# Nanobody variants against a bacterial abasic site processing protein

The nanobody covered a surface near the N-terminus of a bacterial abasic site processing protein, where a short helix and its flanking loops presented aromatic and acidic side chains. All structures and effects on binding described here were computed, and none was measured.

Target: MCGRFALFSHPEALAFDLEAEGGFDFPPPRFNIAPGSPILALRSAPDGRRSFANLHWGLIPSWAKDRRFGYRTINARAETLAEKPSFRDAFMKRRCLIPADGFYEWETTDSGKQPYFIRRAEAGLLAFAGLWGRWTDRETGEVVESATIVVTRANDLVGRIHDRMPVILDPDDFGIWLDPRSAPGPTLKGLLRPMASESLDMHPVDPRVGRSTHDDPGLIQPIEGR

Starting binder: EVQLVESGGGLVQPGGSLTLSCAASGFIFSMELMAWYRQAPGKKRELVAAIRSGGRSRYMDSVKGRFTISRDNAKNSVYLQMNSLRAEDTAVYYCARISTGYIYTISWGQGTLVTVSS

Modelled complex:
């Protein structure tokens, strides 16, 4: 399960790496983004323009009775999302990219849990494959737009500590993934694979990141003694 | 401390060329997005071109095809080749480091003046 990540790159670098225009009111740096928080996403309109949005993390399908449905939908499994009622319509029509500077995963040990920060080995952002939805509260009329992160089996690097990882797309695949007219089939499903291990690097961090209320640059610093 | 030192500015006629250079120190150069910005009198500073360590680059529309950004990671240097210069390119040009690591900042050089005038 991918349940924590960070986004702290300057807006200029973010726009550069996502091949997007600037001018959006970007959120401040965040080092410990948790489920149920707003998250930044990039979506494509049918005319091909890419735009940013702040989406609720936890996908709420249009048919849900209330917004608490999103508590269980922070991730969508690549292997089943095309068939699951919560995700299949979004997979067909409402895909997005969710930028991150890196994500956290915990290694379970006999003595507890050790968090690691996983990032691109070369400089640059990660672009998670996401699905989004639009839900309207039937009583209040409030509209909530929300997203889930697609997850797949871990590569060899992440697999040392956890069996799942987010699907991370390369820029060459952004167009096909974002275009709402791309048909759901082998081409789109083929994108939902683990990133190559050599493209990522990871290091252990202080366990205080486990508390989602901590949010400072020190959270991503390597701890000594590995 | 971060230092960015620009050079190569000057007076040039329309249609002419200049090469700007920026020598960088005080950070891991190969890890950062490097850029050239410019600021004309009375206008806001604007991004001209940016380049990643692997060579991927992007340009503002008005300079595409005329300007080329490049970098030499071994020399900690970034360059802007400016061809087919126009009067509207007159500005102070700034080298910039746009942090994508642990620090959310842009670091600026002192600037080098480019004047395009007949």

Numbering is sequential along each chain and follows no antibody scheme. Initially, CDR1 and CDR2 surrounded target Phe16, while CDR3 lay around target His10. Each design was made from, and compared with, the best so far, termed the incumbent.

## The CDR2 arginines and the target helix

As for R52L/I106V, the binder was predicted to bind far worse. Binder Arg52 had rested against target Phe16 and formed a salt bridge with Asp17, while binder Ile106 met target His10. The variant could not be placed reliably. Loss of the charge pair was a plausible cause, although neither mutation was isolated.

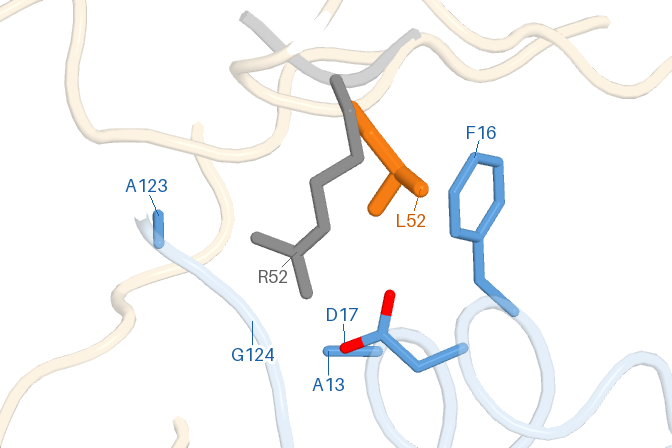
R52L, overlaid on the earlier pose near target Phe16 and Asp17, with the old side chain gray, the new one orange and target residues blue. The close-ups each come from a single predicted structure, whose polar contacts are dashed; the discussion ignores those that don't recur across predictions.

The predicted effect of R56L/R58Q on affinity was strongly detrimental. Both binder arginines had flanked target Phe16, with Arg56 pairing with target Asp17 and Arg58 hydrogen-bonding to the target backbone at Ala15 and Phe16. No dependable pose emerged, suggesting that neutral replacements suited this acidic patch poorly.

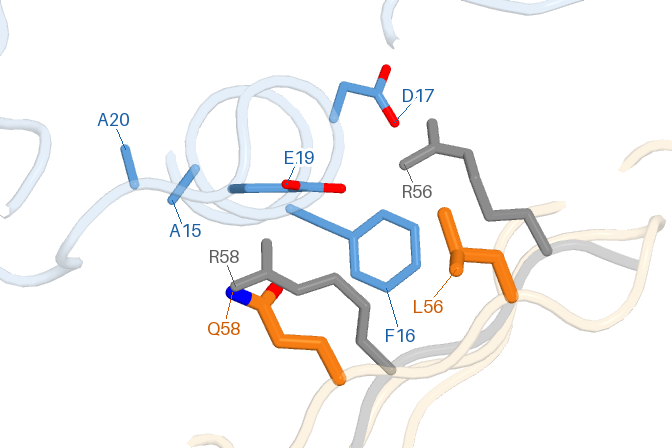
R56L/R58Q beside target Ala15, Phe16, Asp17 and Glu19.

With R52Q/I98V, modelled binding came out far weaker than for the incumbent, and the pose was uncertain. Glutamine lacked the charge to pair with target Asp17, while valine shortened binder Ile98, which had contacted target His10 and Glu12. Either loss could have contributed.

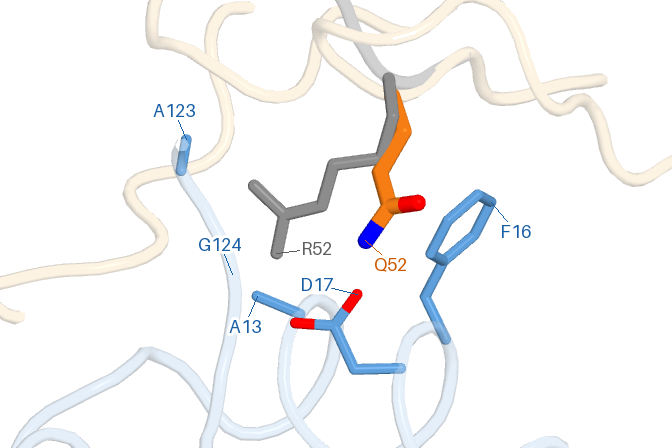
R52Q, overlaid on the earlier pose near target Phe16 and Asp17.

## The rim and the CDR3 face

As for S30R/T100S, predicted binding improved, and this design became the incumbent. Binder Arg30 grazed target Glu122 and Ala123, where serine had made no steady contact. Binder Ser100 kept threonine's light contacts with target Ser9 and Asp101, but not Phe8 and Ala13. Attraction to the glutamate may have helped, but such faint contacts established no cause.

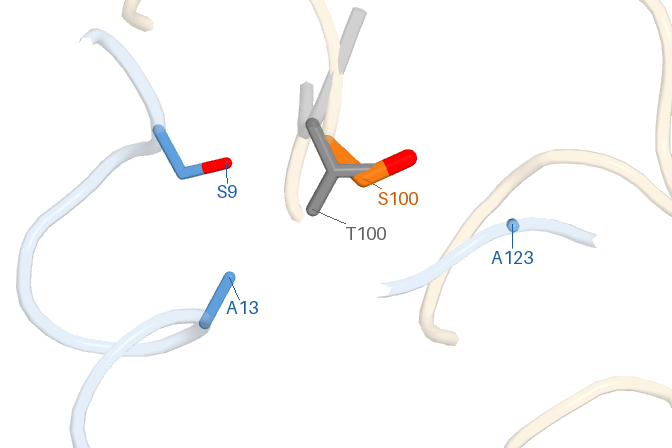
T100S near target Ser9, Ala13 and Ala123.

The computed effect of I51Y/I106Y was severely detrimental. Binder Ile51 had only brushed target Phe16, whereas binder Ile106 lay against target His10. The bulky tyrosines may have crowded the interface or the nanobody itself, but no reliable complex was available to show this.

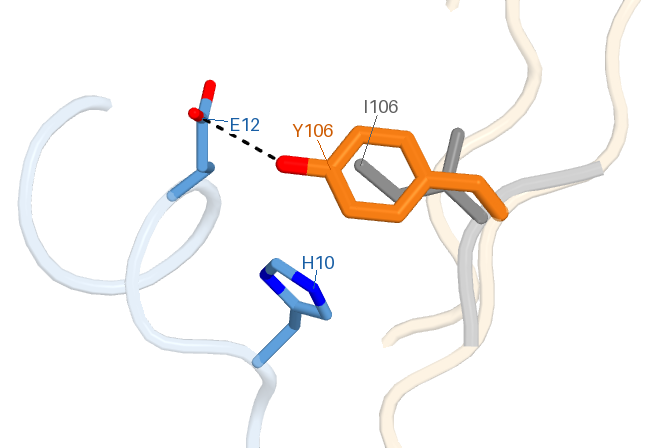
I106Y beside target His10 and Glu12.

With Y104F, predicted binding was about equal to that of the incumbent, which was retained. Binder Tyr104 had contacted target Phe8, Ser9, His10, Pro11 and Pro29, whereas phenylalanine kept only Phe8 and Pro29. The hydroxyl and the additional contacts apparently offered little net benefit.

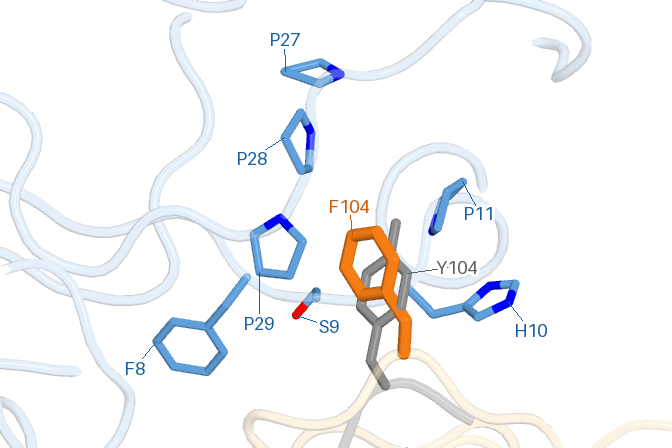
Y104F among target Phe8, His10, Pro11 and Pro29.

As for L33W/I106V, the binder ended up with far worse predicted binding and no trustworthy pose. Binder Leu33 had fitted against target Ala13 and Phe16, where tryptophan was possibly too large. Valine also shortened the side chain facing target His10, so the cause remained ambiguous.

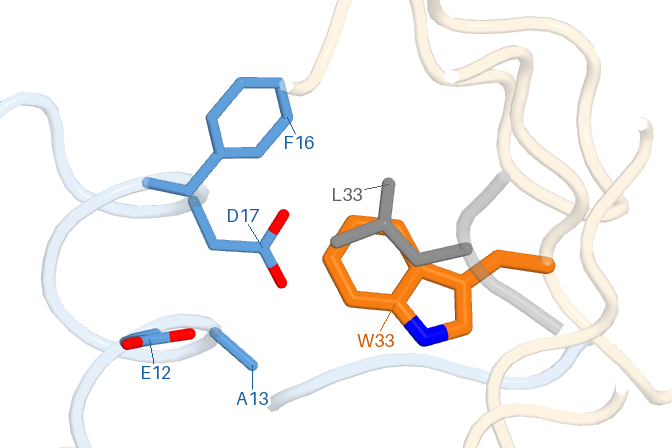
L33W beside target Ala13 and Phe16.

The expected effect of Y104A on affinity was beneficial, and the mutation was carried forward. Of the tyrosine's partners, alanine retained only target His10. Elsewhere, binder Tyr37 gained a hydrogen bond to target Glu12, and binder Arg56 lost packing against target Glu19. Removing the rigid ring may have let the binder settle more favorably.

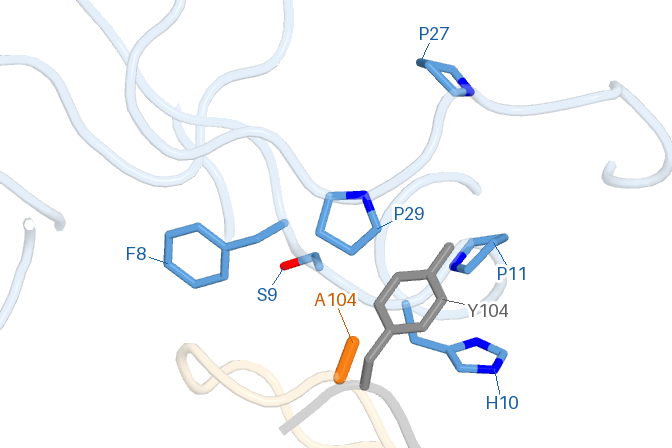
Y104A near target Phe8, His10 and Pro29.

With A50G/S100K, computed binding came out weaker. Binder Ala50 had packed against target Phe16, which glycine scarcely reached. Binder Lys100 kept a faint contact with target Phe8 and added others with Asp101 and Gly124, while binder Ile106 gained target Glu12. These additions may not have offset the missing methyl group.

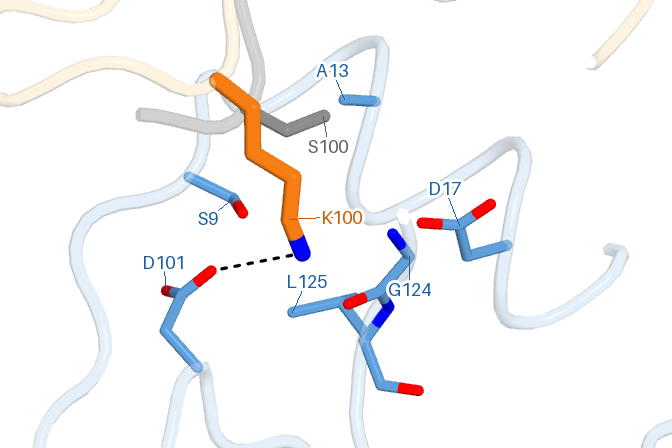
S100K near target Asp101 and Gly124.

As for G101K/T105V, the binder was expected to bind worse. Before and after, binder positions 101 and 105 only skimmed target Phe8 and His10, respectively. Binder Tyr102 gained contact with target Gln221, but binder Tyr37 lost its hydrogen bond to target Glu12. Contacts at the mutated sites did not explain the decline.

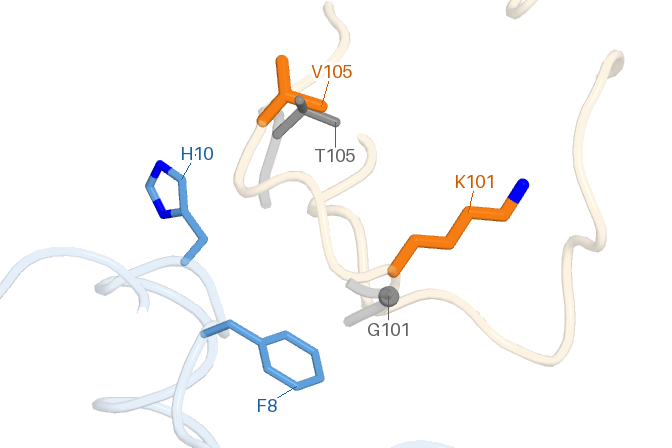
G101K/T105V beside target Phe8 and His10.

## The surroundings of target Phe16 and His10

The modelled effect of M31L/R52F was strongly detrimental, and the binder's placement became uncertain. Binder Met31 and Arg52 had both contacted target Ala123, with the arginine also engaging target Phe16 and Asp17. Like leucine and glutamine earlier, phenylalanine could not form the salt bridge, a plausible common cause.

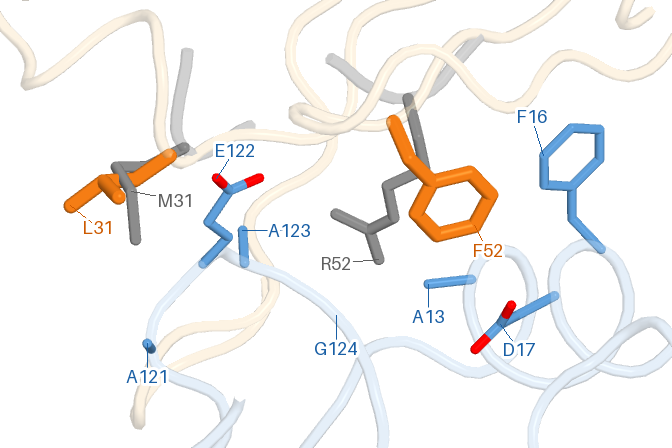
M31L/R52F near target Phe16, Asp17 and Ala123.

With E32N/I106H, predicted binding was far weaker than for the incumbent. Binder position 32 made no steady target contact in either form. Binder His106 stayed against target His10 and added a hydrogen bond to Glu12, and binder Ser99 also reached target His10. However, binder Ile98 lost target His10 and Glu12, and binder Ala104 lost target His10. The new polar contact apparently did not compensate for the disrupted nonpolar packing.

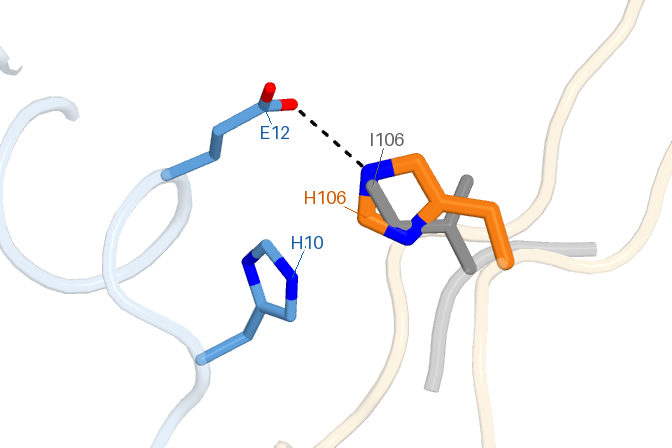
I106H beside target His10 and Glu12.

As for R56N/G101I, computed binding ended up far worse. In the incumbent, binder Arg56 formed a salt bridge with target Glu19 and contacted Phe16 and Pro171; asparagine kept only Phe16. Binder Ile101 added glancing contacts with target Arg119 and Ile220. Among other shifts, target Pro217 passed from binder Tyr102 to Ile103, and binder Tyr37 lost its hydrogen bond. The missing charge pair probably contributed.

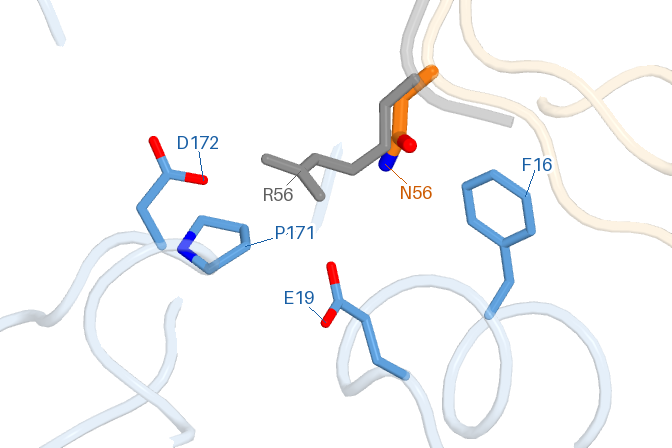
R56N near target Phe16, Glu19 and Pro171.

The effect of R56W/R58F on predicted affinity was severely detrimental, and no credible pose was obtained. These aromatic side chains could reproduce neither the salt bridge from binder Arg56 to target Glu19 nor the hydrogen bonds from binder Arg58 to the target backbone at Ala15 and Ala20. Hydrophobic bulk near target Phe16 seemed an inadequate substitute.

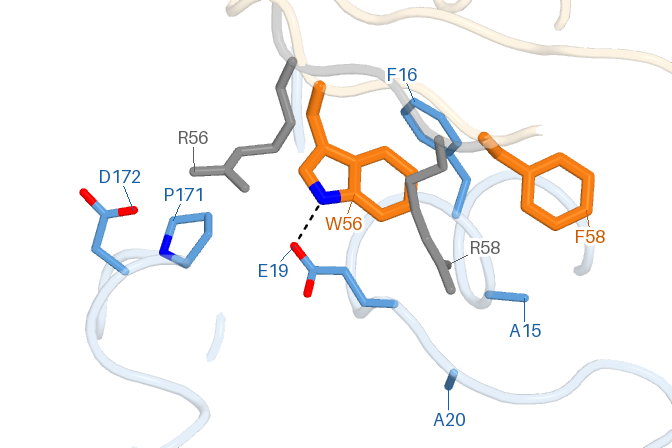
R56W/R58F beside target Ala15, Phe16, Glu19 and Ala20.

## The flanking target loops

With R56K/Y102M, modelled binding came out weaker. Binder Lys56 preserved the salt bridge to target Glu19 but lost Phe16 and Pro171. Binder Met102 kept target Pro217 while exchanging Phe31 for Ile220 and Gln221, and binder Tyr37 again lost its hydrogen bond. Retained charge might explain why the decline was smaller than with other Arg56 replacements, although the accompanying mutations differed.

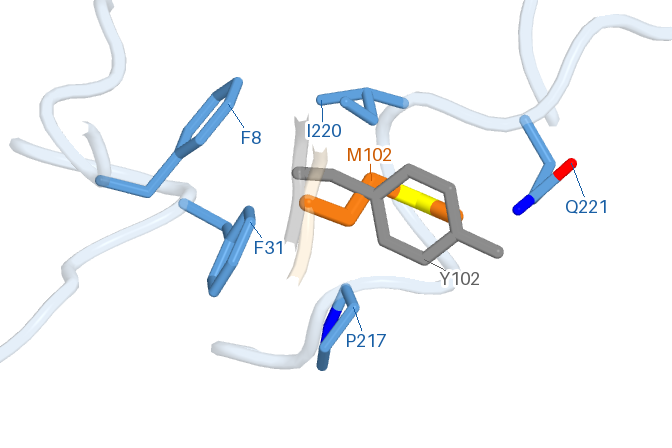
Y102M among target Phe31, Pro217, Ile220 and Gln221.

As for G54S/A104R, the binder was predicted to bind better and became the incumbent. Binder position 54 had no steady target contact before or after. Where alanine had met only target His10, binder Arg104 hydrogen-bonded to the target backbone at Phe8, Ser9 and Pro27 and lay along Ser9, His10, Pro11, Pro28 and Pro29. The gain came despite loss of the hydrogen bond from binder Tyr37. A flexible side chain able to reach backbone carbonyls plausibly suited this site better than a rigid ring or a methyl group, although a contribution from G54S could not be excluded.

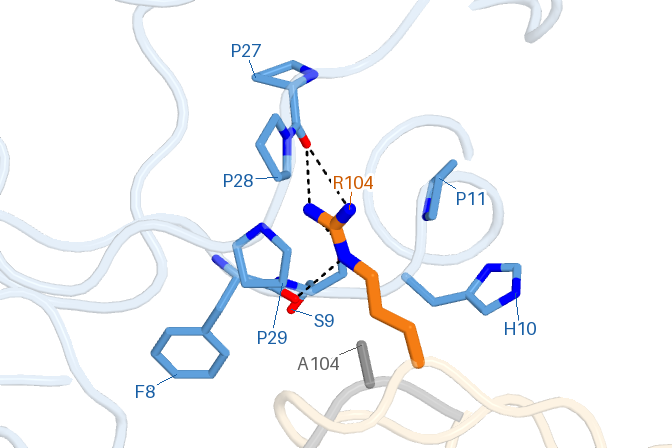
A104R among target Phe8, Ser9, His10, Pro27 and Pro29.

## The complete interface

The best design overall carried S30R/G54S/T100S/Y104R relative to the start. It was predicted to bind far better than the starting binder, and its interface was modelled with confidence.

Final binder: EVQLVESGGGLVQPGGSLTLSCAASGFIFRMELMAWYRQAPGKKRELVAAIRSSGRSRYMDSVKGRFTISRDNAKNSVYLQMNSLRAEDTAVYYCARISSGYIRTISWGQGTLVTVSS

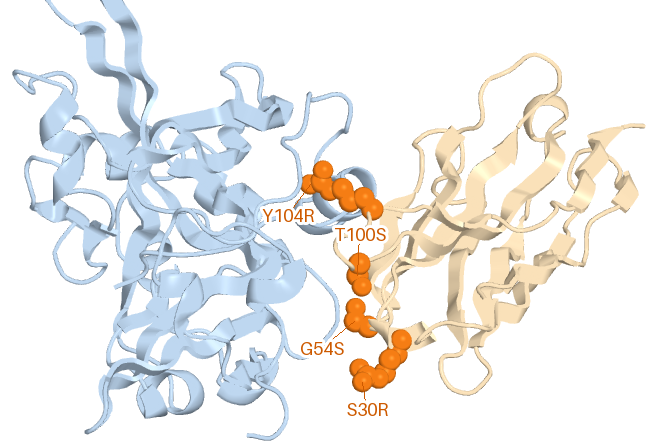
The final complex, with the target pale blue, the binder pale orange and side chains that differ from the start shown as orange spheres.

The predictions favored a binder that enclosed target Phe16 while complementing the nearby acids. Binder Leu33 and Ala50 supplied compact nonpolar packing, Arg52 and Arg56 paired with target Asp17 and Glu19, and binder Arg58 hydrogen-bonded to the target backbone. In CDR3, the preferred arrangement had aliphatic Ile98 and Ile106 against target His10, aromatic Tyr102 against target Phe8, Phe31 and Pro217, and arginine at position 104 reaching the backbone of the target loops. Only binder position 104 was mutated alone, so the other preferences were inferred from paired mutations.

The changes to avoid, by these predictions, were neutral replacements for the CDR2 arginines at 52, 56 and 58, bulky rings at binder positions 33, 51 and 106, and shortening of the nonpolar side chains at 50, 98 and 106. Added contacts alone were a poor guide, since alanine at position 104 was favored over a tyrosine that touched more of the target.